The target is a bacterial metal-sulfur cluster assembly factor.

Target sequence: MSETLAPSQELLLEWLQPVQDPEMLTSLVDLGLIYNIFLDGDAATVKMTLTTPACPSAGYLMQQVKNRLLEHPAVNKADVQLVFEPKWDPATMASDEVKDKLGIW

Starting nanobody, numbered sequentially along its chain: QVQLQESGGGLVQAGGSLRLSCAASGYTSYISRMGWYRQAPGKEREFVAAINRRGRTKYADSVKGRFTISRDNAKNTVYLQMNSLKPEDTAVYYCAAQTYVFAGKEYWGQGTQVTVSS

Structure prediction before any mutation:
Amino acid sequence: MSETLAPSQELLLEWLQPVQDPEMLTSLVDLGLIYNIFLDGDAATVKMTLTTPACPSAGYLMQQVKNRLLEHPAVNKADVQLVFEPKWDPATMASDEVKDKLGIW
Amino acid sequence: QVQLQESGGGLVQAGGSLRLSCAASGYTSYISRMGWYRQAPGKEREFVAAINRRGRTKYADSVKGRFTISRDNAKNTVYLQMNSLKPEDTAVYYCAAQTYVFAGKEYWGQGTQVTVSS
Repeated sequence: MSETLAPSQELLLEWLQPVQDPEMLTSLVDLGLIYNIFLDGDAATVKMTLTTPACPSAGYLMQQVKNRLLEHPAVNKADVQLVFEPKWDPATMASDEVKDKLGIW
Repeated sequence: QVQLQESGGGLVQAGGSLRLSCAASGYTSYISRMGWYRQAPGKEREFVAAINRRGRTKYADSVKGRFTISRDNAKNTVYLQMNSLKPEDTAVYYCAAQTYVFAGKEYWGQGTQVTVSS
């Protein structure tokens, strides 16, 4: 009998790649908005932030992350937490491709 | 998980040259900026040079004109060419890689000793 191995944090992060910010049409992962992701048993937790604290799409984004987590065969429960520390800084947290979109070097 | 392996350190006379290398392995997909820091005995670690994936570079004032950083993205390797070395450059040189995930998590190598004798 084979044992089923839980996905790593890196694999869970890649699993979230398709989730996009609807205004920028850019992955939350490439924007650097996913601060932490981990699995405890079959319960996934994501700590994420927003490009601004008053983002009108916050609820939509959190629901999309939750829905995507629950699509993973290892995940039966999902908790998406919004955090603002550390403050989002795309200069250190975003991919080089996203930095080009934002006009940051 | 990312591992960084430095090489190229050693003993060299003042005015001489060394070339340091740092190869990244493991989960390298999210590495953006790589660079070098150094720490002399009794001093705090200080920035030396950095290069991003697109080739933009930064240098500490103390090494400008003498050190050149370069990068091979296909090999996930960064190089530091150190020319006109001075005794003040004596330090352990650490490679660092910054990712754009997990709130910009950084990874560090174990360091390589550079000793510049007069």

All structures and outcomes described here are computed predictions, and none has been measured in an experiment.

## Candidate 1: CDR3

What happens when the binder's third loop, CDR3, takes the changes Y100V+A103M?

Result: The pair is predicted to weaken binding greatly, so the starting design remains the reference. There, binder Tyr100 rests against target Asp30, Ala94 and Ser95, and binder Ala103 against target Tyr35. The candidate cannot be placed reliably. Valine may be too short to replace the ring, though methionine could also be responsible.

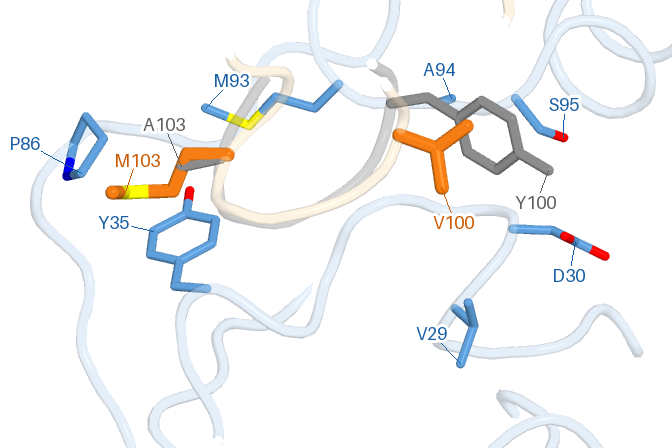
Y100V+A103M, with old side chains gray, new ones orange and target residues blue, including Asp30, Tyr35, Ala94 and Ser95. In every panel, a dashed line is a polar contact in that particular model; the description keeps to bonds found in a majority of the models.

## Candidate 2: Two serines

How does CDR1 fare with longer polar side chains, S29R+S32N?

Result: These changes are predicted to strengthen binding, and both enter the reference. The serines made little contact. Binder Arg29 now forms a salt bridge with Glu14 on a target helix, while binder Asn32 hydrogen-bonds to the target backbone at Ala94 and Asp96 and lies against Ser95 and Asp96. Binder Arg53 also gains a salt bridge to target Glu97. Extra reach probably helps, at either position or both.

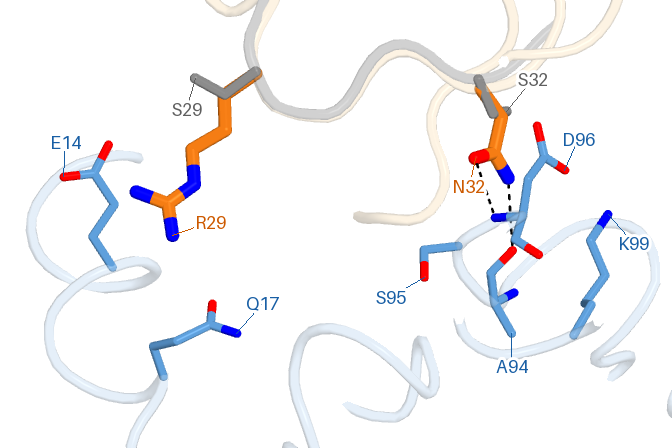
S29R+S32N, with target Glu14, Ala94, Ser95 and Asp96.

## Candidate 3: Lysine and threonine

What follows from R54K+Y100T, which keeps a positive charge in CDR2 and a hydroxyl in CDR3?

Result: The calculation strongly disfavors it. In the reference, binder Arg54 touches target Glu97 and pairs with target Asp100, but the candidate has no dependable bound arrangement to compare. Since lysine retains the charge, losing the binder's Tyr100 ring seems the likelier cause.

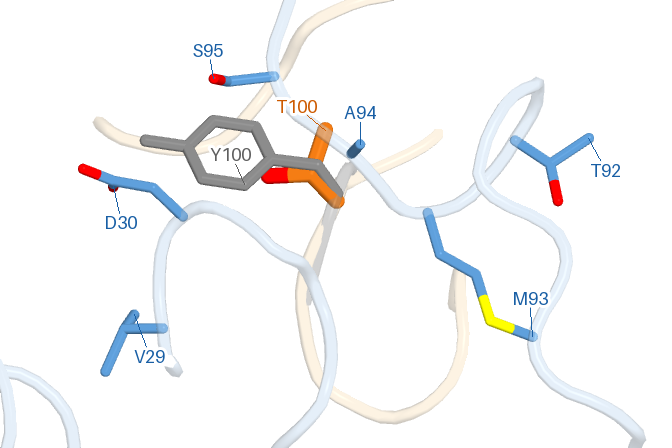
Y100T, with target Asp30, Ala94 and Ser95.

## Candidate 4: Rings in CDR1

Does it matter if CDR1 loses a hydroxyl and gains a ring through Y30F+N32H?

Result: The combination is predicted to be harmful. Binder Phe30 covers target Leu13 and Val29, as tyrosine did. Binder His32, however, trades asparagine's backbone hydrogen bonds and packing for a hydrogen bond to target Lys99. The salt bridge from binder Arg53 to target Glu97 also goes. A compact amide appears to fit this stretch of backbone better than a ring.

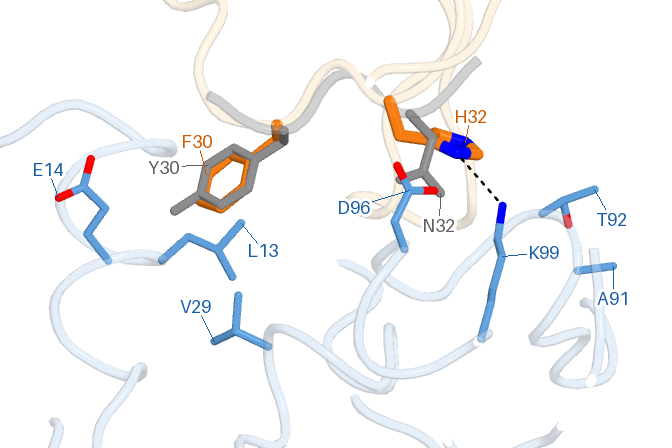
Y30F+N32H, with target Leu13, Val29, Asp96 and Lys99.

## Candidate 5: Histidine and serine

What if that CDR1 histidine comes with a small CDR3 residue, as N32H+Y100S?

Result: Binding is predicted to weaken sharply. No trustworthy complex emerges, so the new contacts are unknown. Binder Asn32 and Tyr100 both meet the target around Ala94 and Ser95, and replacing them together plausibly leaves that patch without a partner.

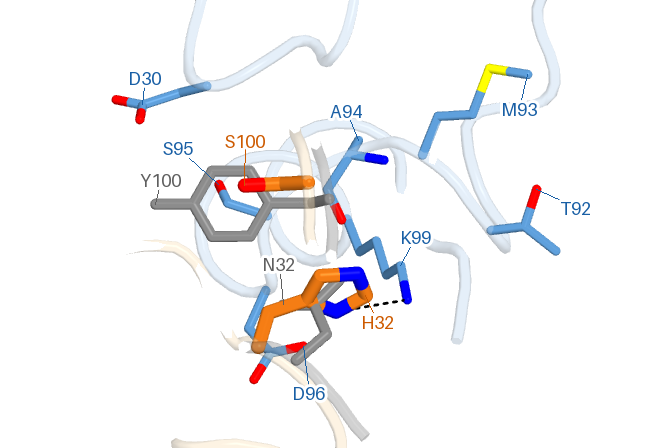
N32H+Y100S, with target Asp30, Ala94, Ser95 and Asp96.

## Candidate 6: Positions 56 and 102

How does the binder respond to R56H+F102S, in CDR2 and CDR3?

Result: This candidate is disfavored by the calculation. Binder His56 meets target Trp105 but lacks arginine's salt bridge to target Asp100. Binder Phe102 lay against target Leu13 and Asn36, whereas serine only grazes target Ile34 and Tyr35. Lost charge pairing, lost nonpolar bulk or both could explain the decline.

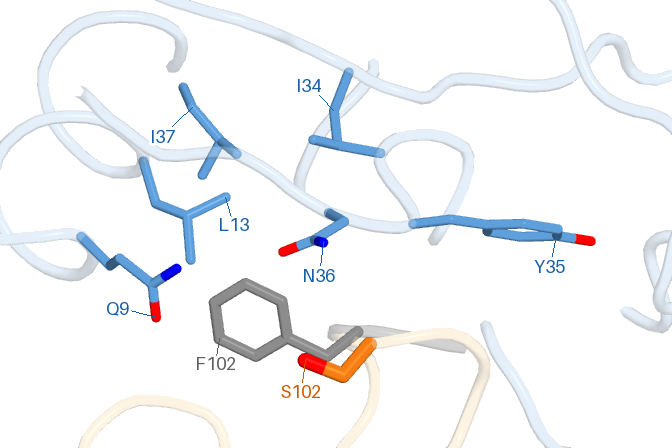
F102S, with target Leu13, Ile34, Tyr35 and Asn36.

## Candidate 7: Histidine and lysine

What comes of N32H+R53K, which spans CDR1 and CDR2?

Result: It is predicted to weaken binding. Binder His32 again gives up the target backbone for target Lys99. Binder Lys53 only brushes target Asp96, without arginine's backbone hydrogen bond to it or its salt bridge to target Glu97. That bridge also vanished in candidate 4, where arginine was present, so histidine may be disturbing the neighboring loop.

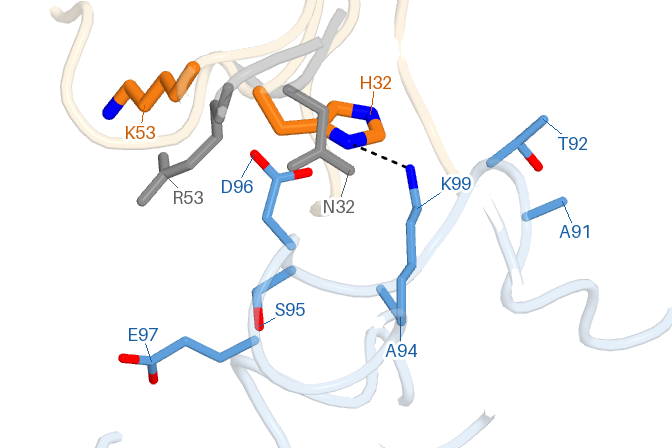
N32H+R53K, with target Ala94, Asp96, Glu97 and Lys99.

## Candidate 8: Two leucines

What does a leucine in each of CDR2 and CDR3 do, with R54L+A103L?

Result: The pair is predicted to strengthen binding greatly and joins the reference. Binder Leu54 gives up a salt bridge to target Asp100 but lies along Asp96, Glu97 and Asp100 of the target helix. Binder Leu103 meets target Tyr35 and Pro86, as alanine did, and binder Tyr100 gains a hydrogen bond to target Asp30. Even acidic residues offer carbon surfaces, so closer packing may explain the gain, though neither leucine is tested alone.

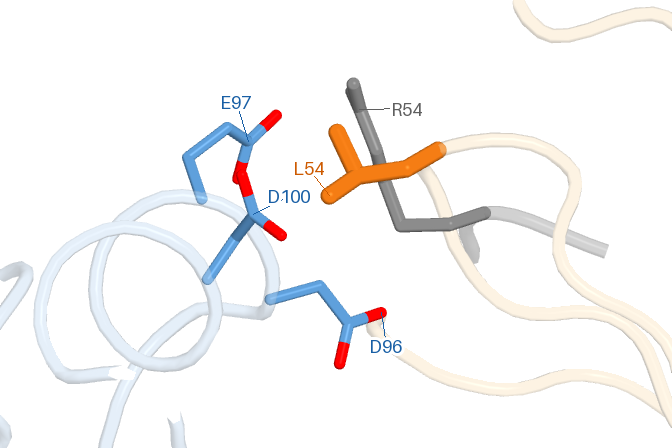
R54L, with target Asp96, Glu97 and Asp100.

## Candidate 9: Leucine and histidine

How about another CDR2 leucine together with a smaller CDR3 ring, R53L+Y100H?

Result: The calculation disfavors these changes. Binder His100 preserves tyrosine's contacts, including the hydrogen bond to target Asp30. Binder Leu53 still holds target Asp96 but cannot form a salt bridge with target Glu97, which also loses contact with binder Leu54. The missing positive charge is a plausible cost.

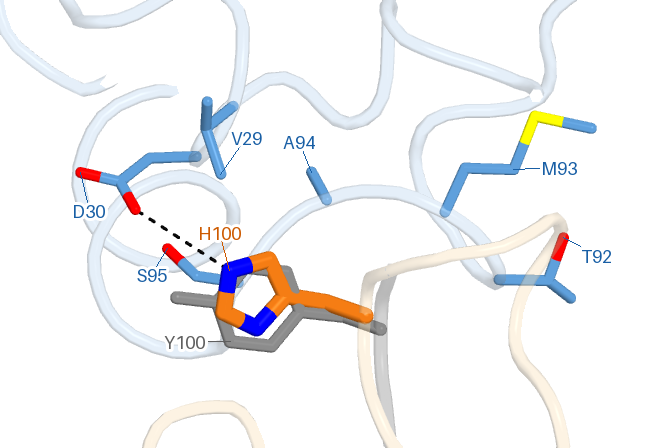
Y100H, with target Asp30, Ala94 and Ser95.

## Candidate 10: Positions 29 and 102

What happens when R29S+F102L restores a CDR1 serine and removes a CDR3 ring?

Result: The pair is predicted to be harmless but brings no gain, so the reference stands. Binder Ser29 loses arginine's contact with target Glu14. Binder Leu102 keeps target Gln9, Leu13 and Asn36, letting go of Ile37. Unless the effects cancel, neither the arginine nor the aromatic ring seems essential.

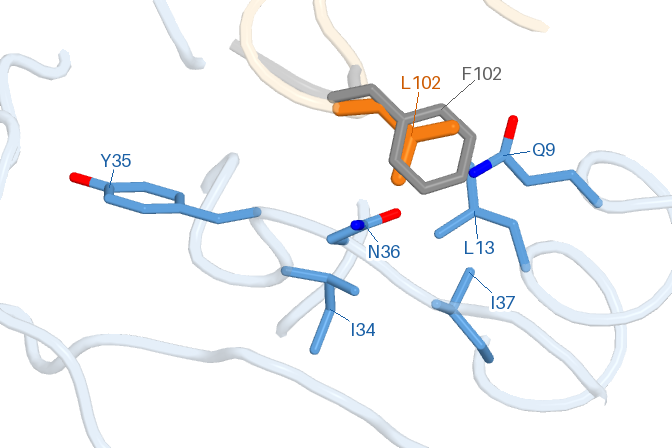
F102L, with target Gln9, Leu13, Asn36 and Ile37.

## Candidate 11: Nonpolar side chains

Where does R56M+Y100L lead, making a position in each of CDR2 and CDR3 nonpolar?

Result: It is predicted to be very harmful. Binder Met56 stays against target Trp105 but loses the salt bridge to target Asp100. Binder Leu100 still meets target Ala94 and Ser95, yet no longer touches or hydrogen-bonds to Asp30. Nonpolar packing apparently cannot make up for these polar links.

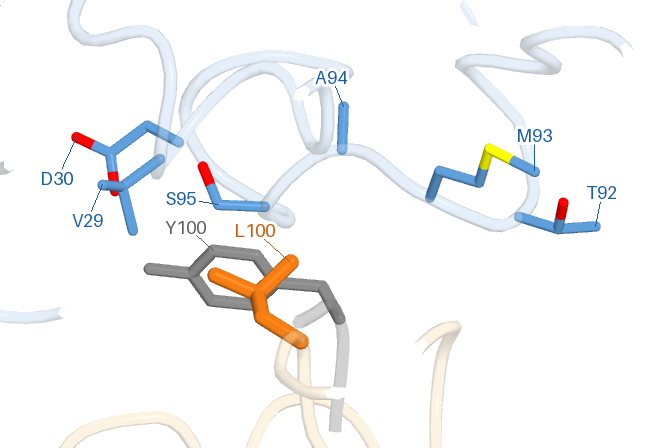
Y100L, with target Asp30, Ala94 and Ser95.

## Candidate 12: An acid and a hydroxyl

What is the effect of Y30D+F102Y, placing an acid in CDR1 and a hydroxyl in CDR3?

Result: The candidate is heavily disfavored by the calculation. Binder Tyr102 retains phenylalanine's contacts and adds a hydrogen bond to the backbone of target Gln9. Binder Asp30, though, scarcely reaches target Leu13 and leaves Val29. A short, charged group suits that hydrophobic patch poorly, making it the likelier cause.

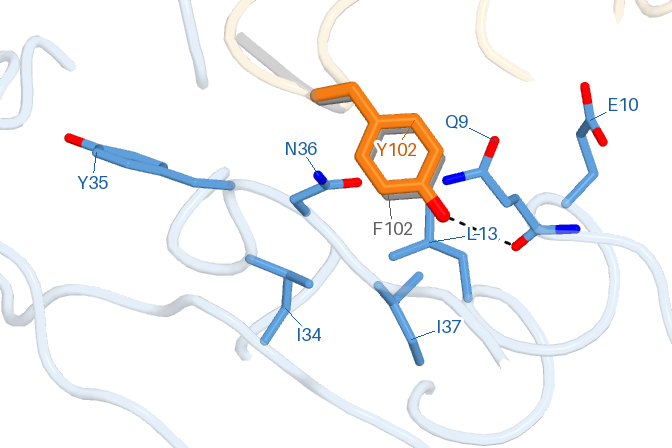
F102Y, with target Gln9, Leu13, Asn36 and Ile37.

## Candidate 13: All three loops

How does one change in each loop, Y30W+R56L+Y100N, turn out?

Result: Together they are predicted to weaken binding substantially. Binder Trp30 adds target Glu10 and Glu14 to tyrosine's contacts. Binder Leu56 loses the salt bridge to target Asp100, and binder Asn100 leaves target Asp30 for a hydrogen bond to the backbone of target Val29. Any benefit from the larger tryptophan seems outweighed.

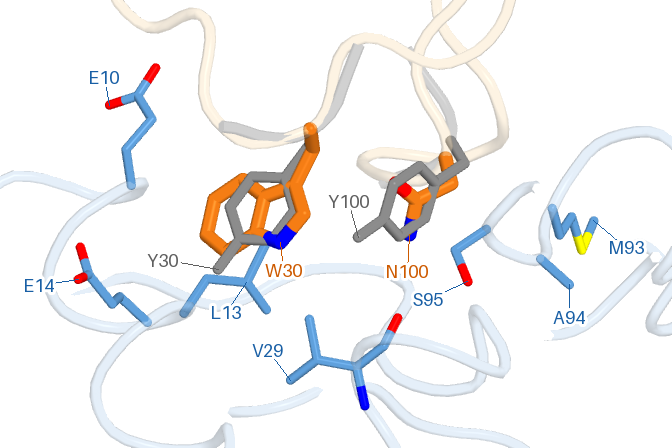
Y30W+Y100N, with target Glu10, Leu13, Glu14, Val29 and Ala94.

## Candidate 14: Neighbors in CDR2

What if CDR2 gains a ring and reverses a charge through N52H+R53E?

Result: This is predicted to be severely harmful. Binder His52 hardly meets target Asp96, where asparagine sat closely. Binder Glu53 keeps its backbone hydrogen bond but brings negative charge near target Asp96 and loses the bridge to Glu97. Binder Asn32 also loses much of its hold. Repulsion from the acidic helix probably contributes.

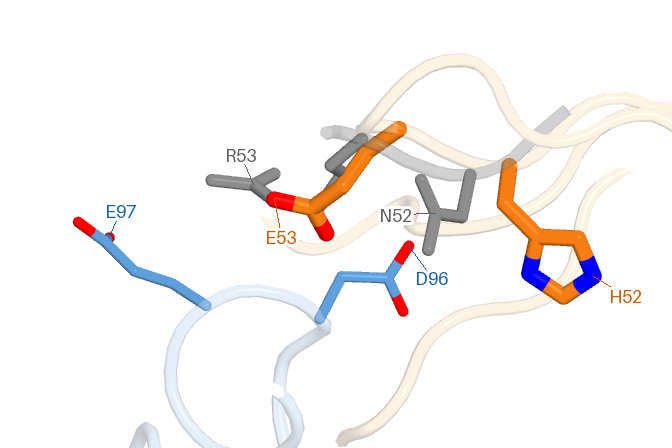
N52H+R53E, with target Asp96 and Glu97.

## Candidate 15: Redistributing aromatics

What follows when R29Y+Y30S+F102S shifts a CDR1 tyrosine by one position and puts serine in CDR3?

Result: The calculation disfavors this by a wide margin. In the reference, binder Arg29 touches target Glu14, and binder Tyr30 and Phe102 both cover target Leu13. The candidate's placement is too uncertain to read, but removing both rings from that leucine is a reasonable explanation.

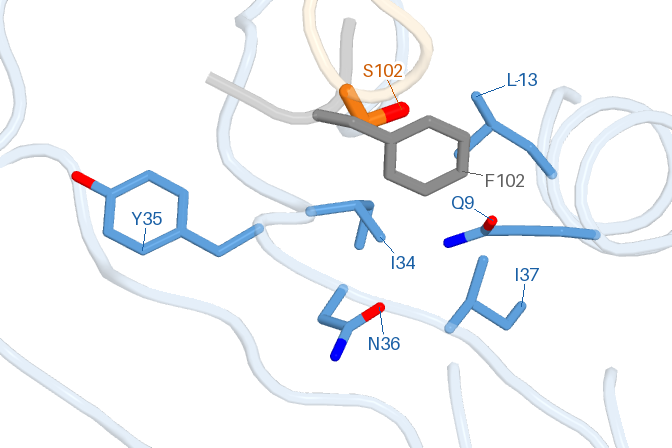
F102S, with target Gln9, Leu13, Asn36 and Ile37.

## Candidate 16: Smaller side chains

How do CDR1 and CDR3 respond to the trimming in N32S+Y100H+F102L?

Result: Binding is predicted to weaken. Binder Ser32 lacks asparagine's hydrogen bonds to the target backbone, and binder His100 this time loses target Asp30. Binder Leu102 makes the same contacts as in candidate 10, where it appeared tolerated, which points toward the other two changes.

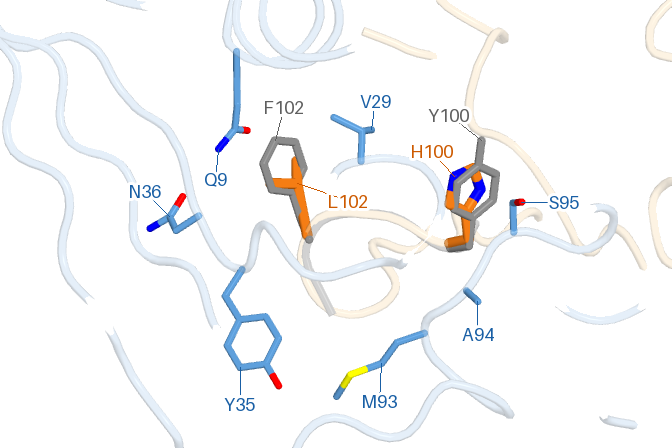
Y100H+F102L, with target Gln9, Asn36, Ala94 and Ser95.

## Candidate 17: Two lysines and a leucine

What does R53K+F102L+L103K do across CDR2 and CDR3?

Result: The set is predicted to be helpful and becomes the reference. With Asn32 present, binder Lys53 keeps the backbone hydrogen bond to target Asp96 and the bridge to Glu97, unlike in candidate 7. Binder Leu102 loses target Ile37, binder Lys103 still rests on target Tyr35 and Pro86, and binder Tyr100 gains target Met93. These small differences do not clearly explain the improvement.

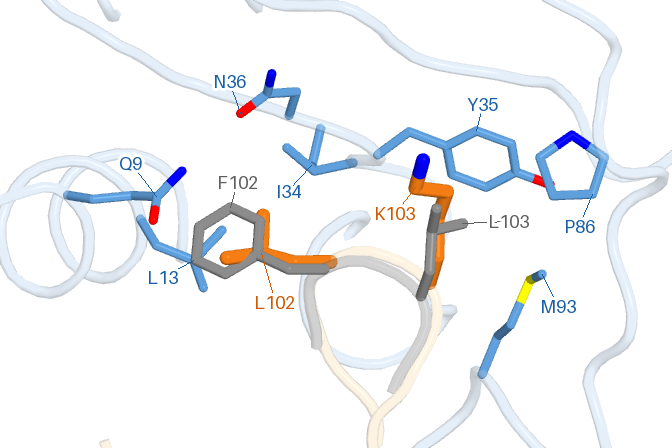
F102L+L103K, with target Leu13, Tyr35, Asn36 and Pro86.

## Candidate 18: Shapes in CDR3

Does reshaping CDR3 with Q98H+L102I make a difference?

Result: The changes are predicted to be neutral and are not kept. Binder His98 preserves glutamine's hydrogen bond to the backbone of target Thr92 and also leans on that residue. Binder Ile102 adds target Tyr35 to leucine's contacts. Touching more of the target evidently need not improve a prediction.

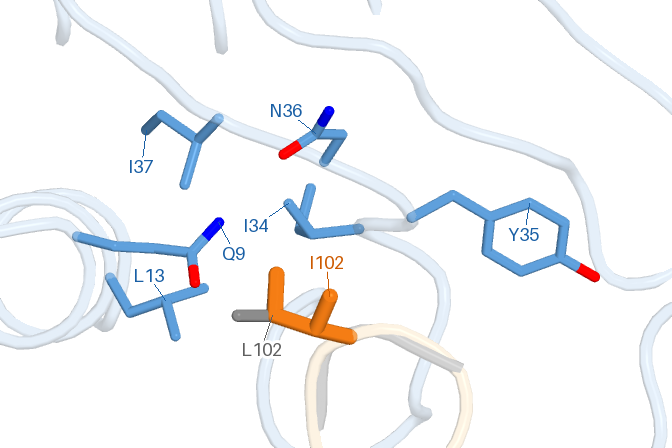
L102I, with target Gln9, Leu13, Tyr35 and Asn36.

## The resulting design

Candidate 17 is the best overall. It carries S29R+S32N+R53K+R54L+F102L+A103K, has a confidently modelled interface and is predicted to bind far more strongly than the start.

Final sequence: QVQLQESGGGLVQAGGSLRLSCAASGYTRYINRMGWYRQAPGKEREFVAAINKLGRTKYADSVKGRFTISRDNAKNTVYLQMNSLKPEDTAVYYCAAQTYVLKGKEYWGQGTQVTVSS

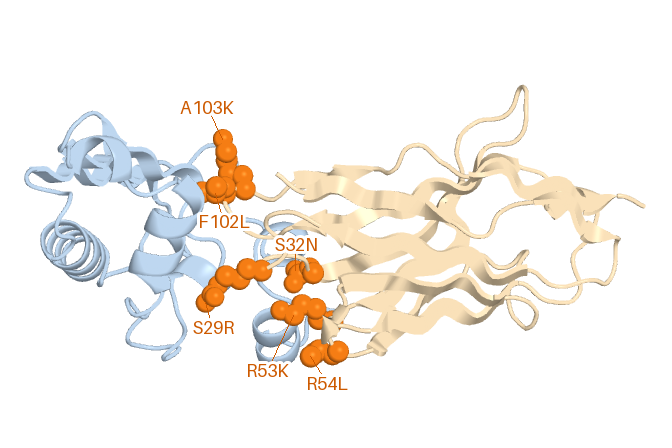
The final complex, with the target pale blue, the binder pale orange and side chains that differ from the start as orange spheres.

What does this target want from a binder? Because the changes always come in groups, each preference is an inference. Along the target's stretch from Ala94 to Asp100, the predictions favor asparagine at binder position 32 to hydrogen-bond the backbone, positive side chains at 53 and 56 to pair with target Glu97 and Asp100, and leucine at 54 to lie along the helix. They also favor binder Tyr100, whose ring and hydroxyl span target Asp30, Ala94 and Ser95.

Around target Leu13, they favor an aromatic residue at binder position 30 and a sizable hydrophobic one at 102, where phenylalanine, leucine and isoleucine all appear acceptable. Leucine or lysine at binder position 103 can lie against target Tyr35 and Pro86. The predictions argue against acids at binder positions 30 and 53, histidine or serine at 32, serine at 102, and every tested replacement of Tyr100, especially those without a ring.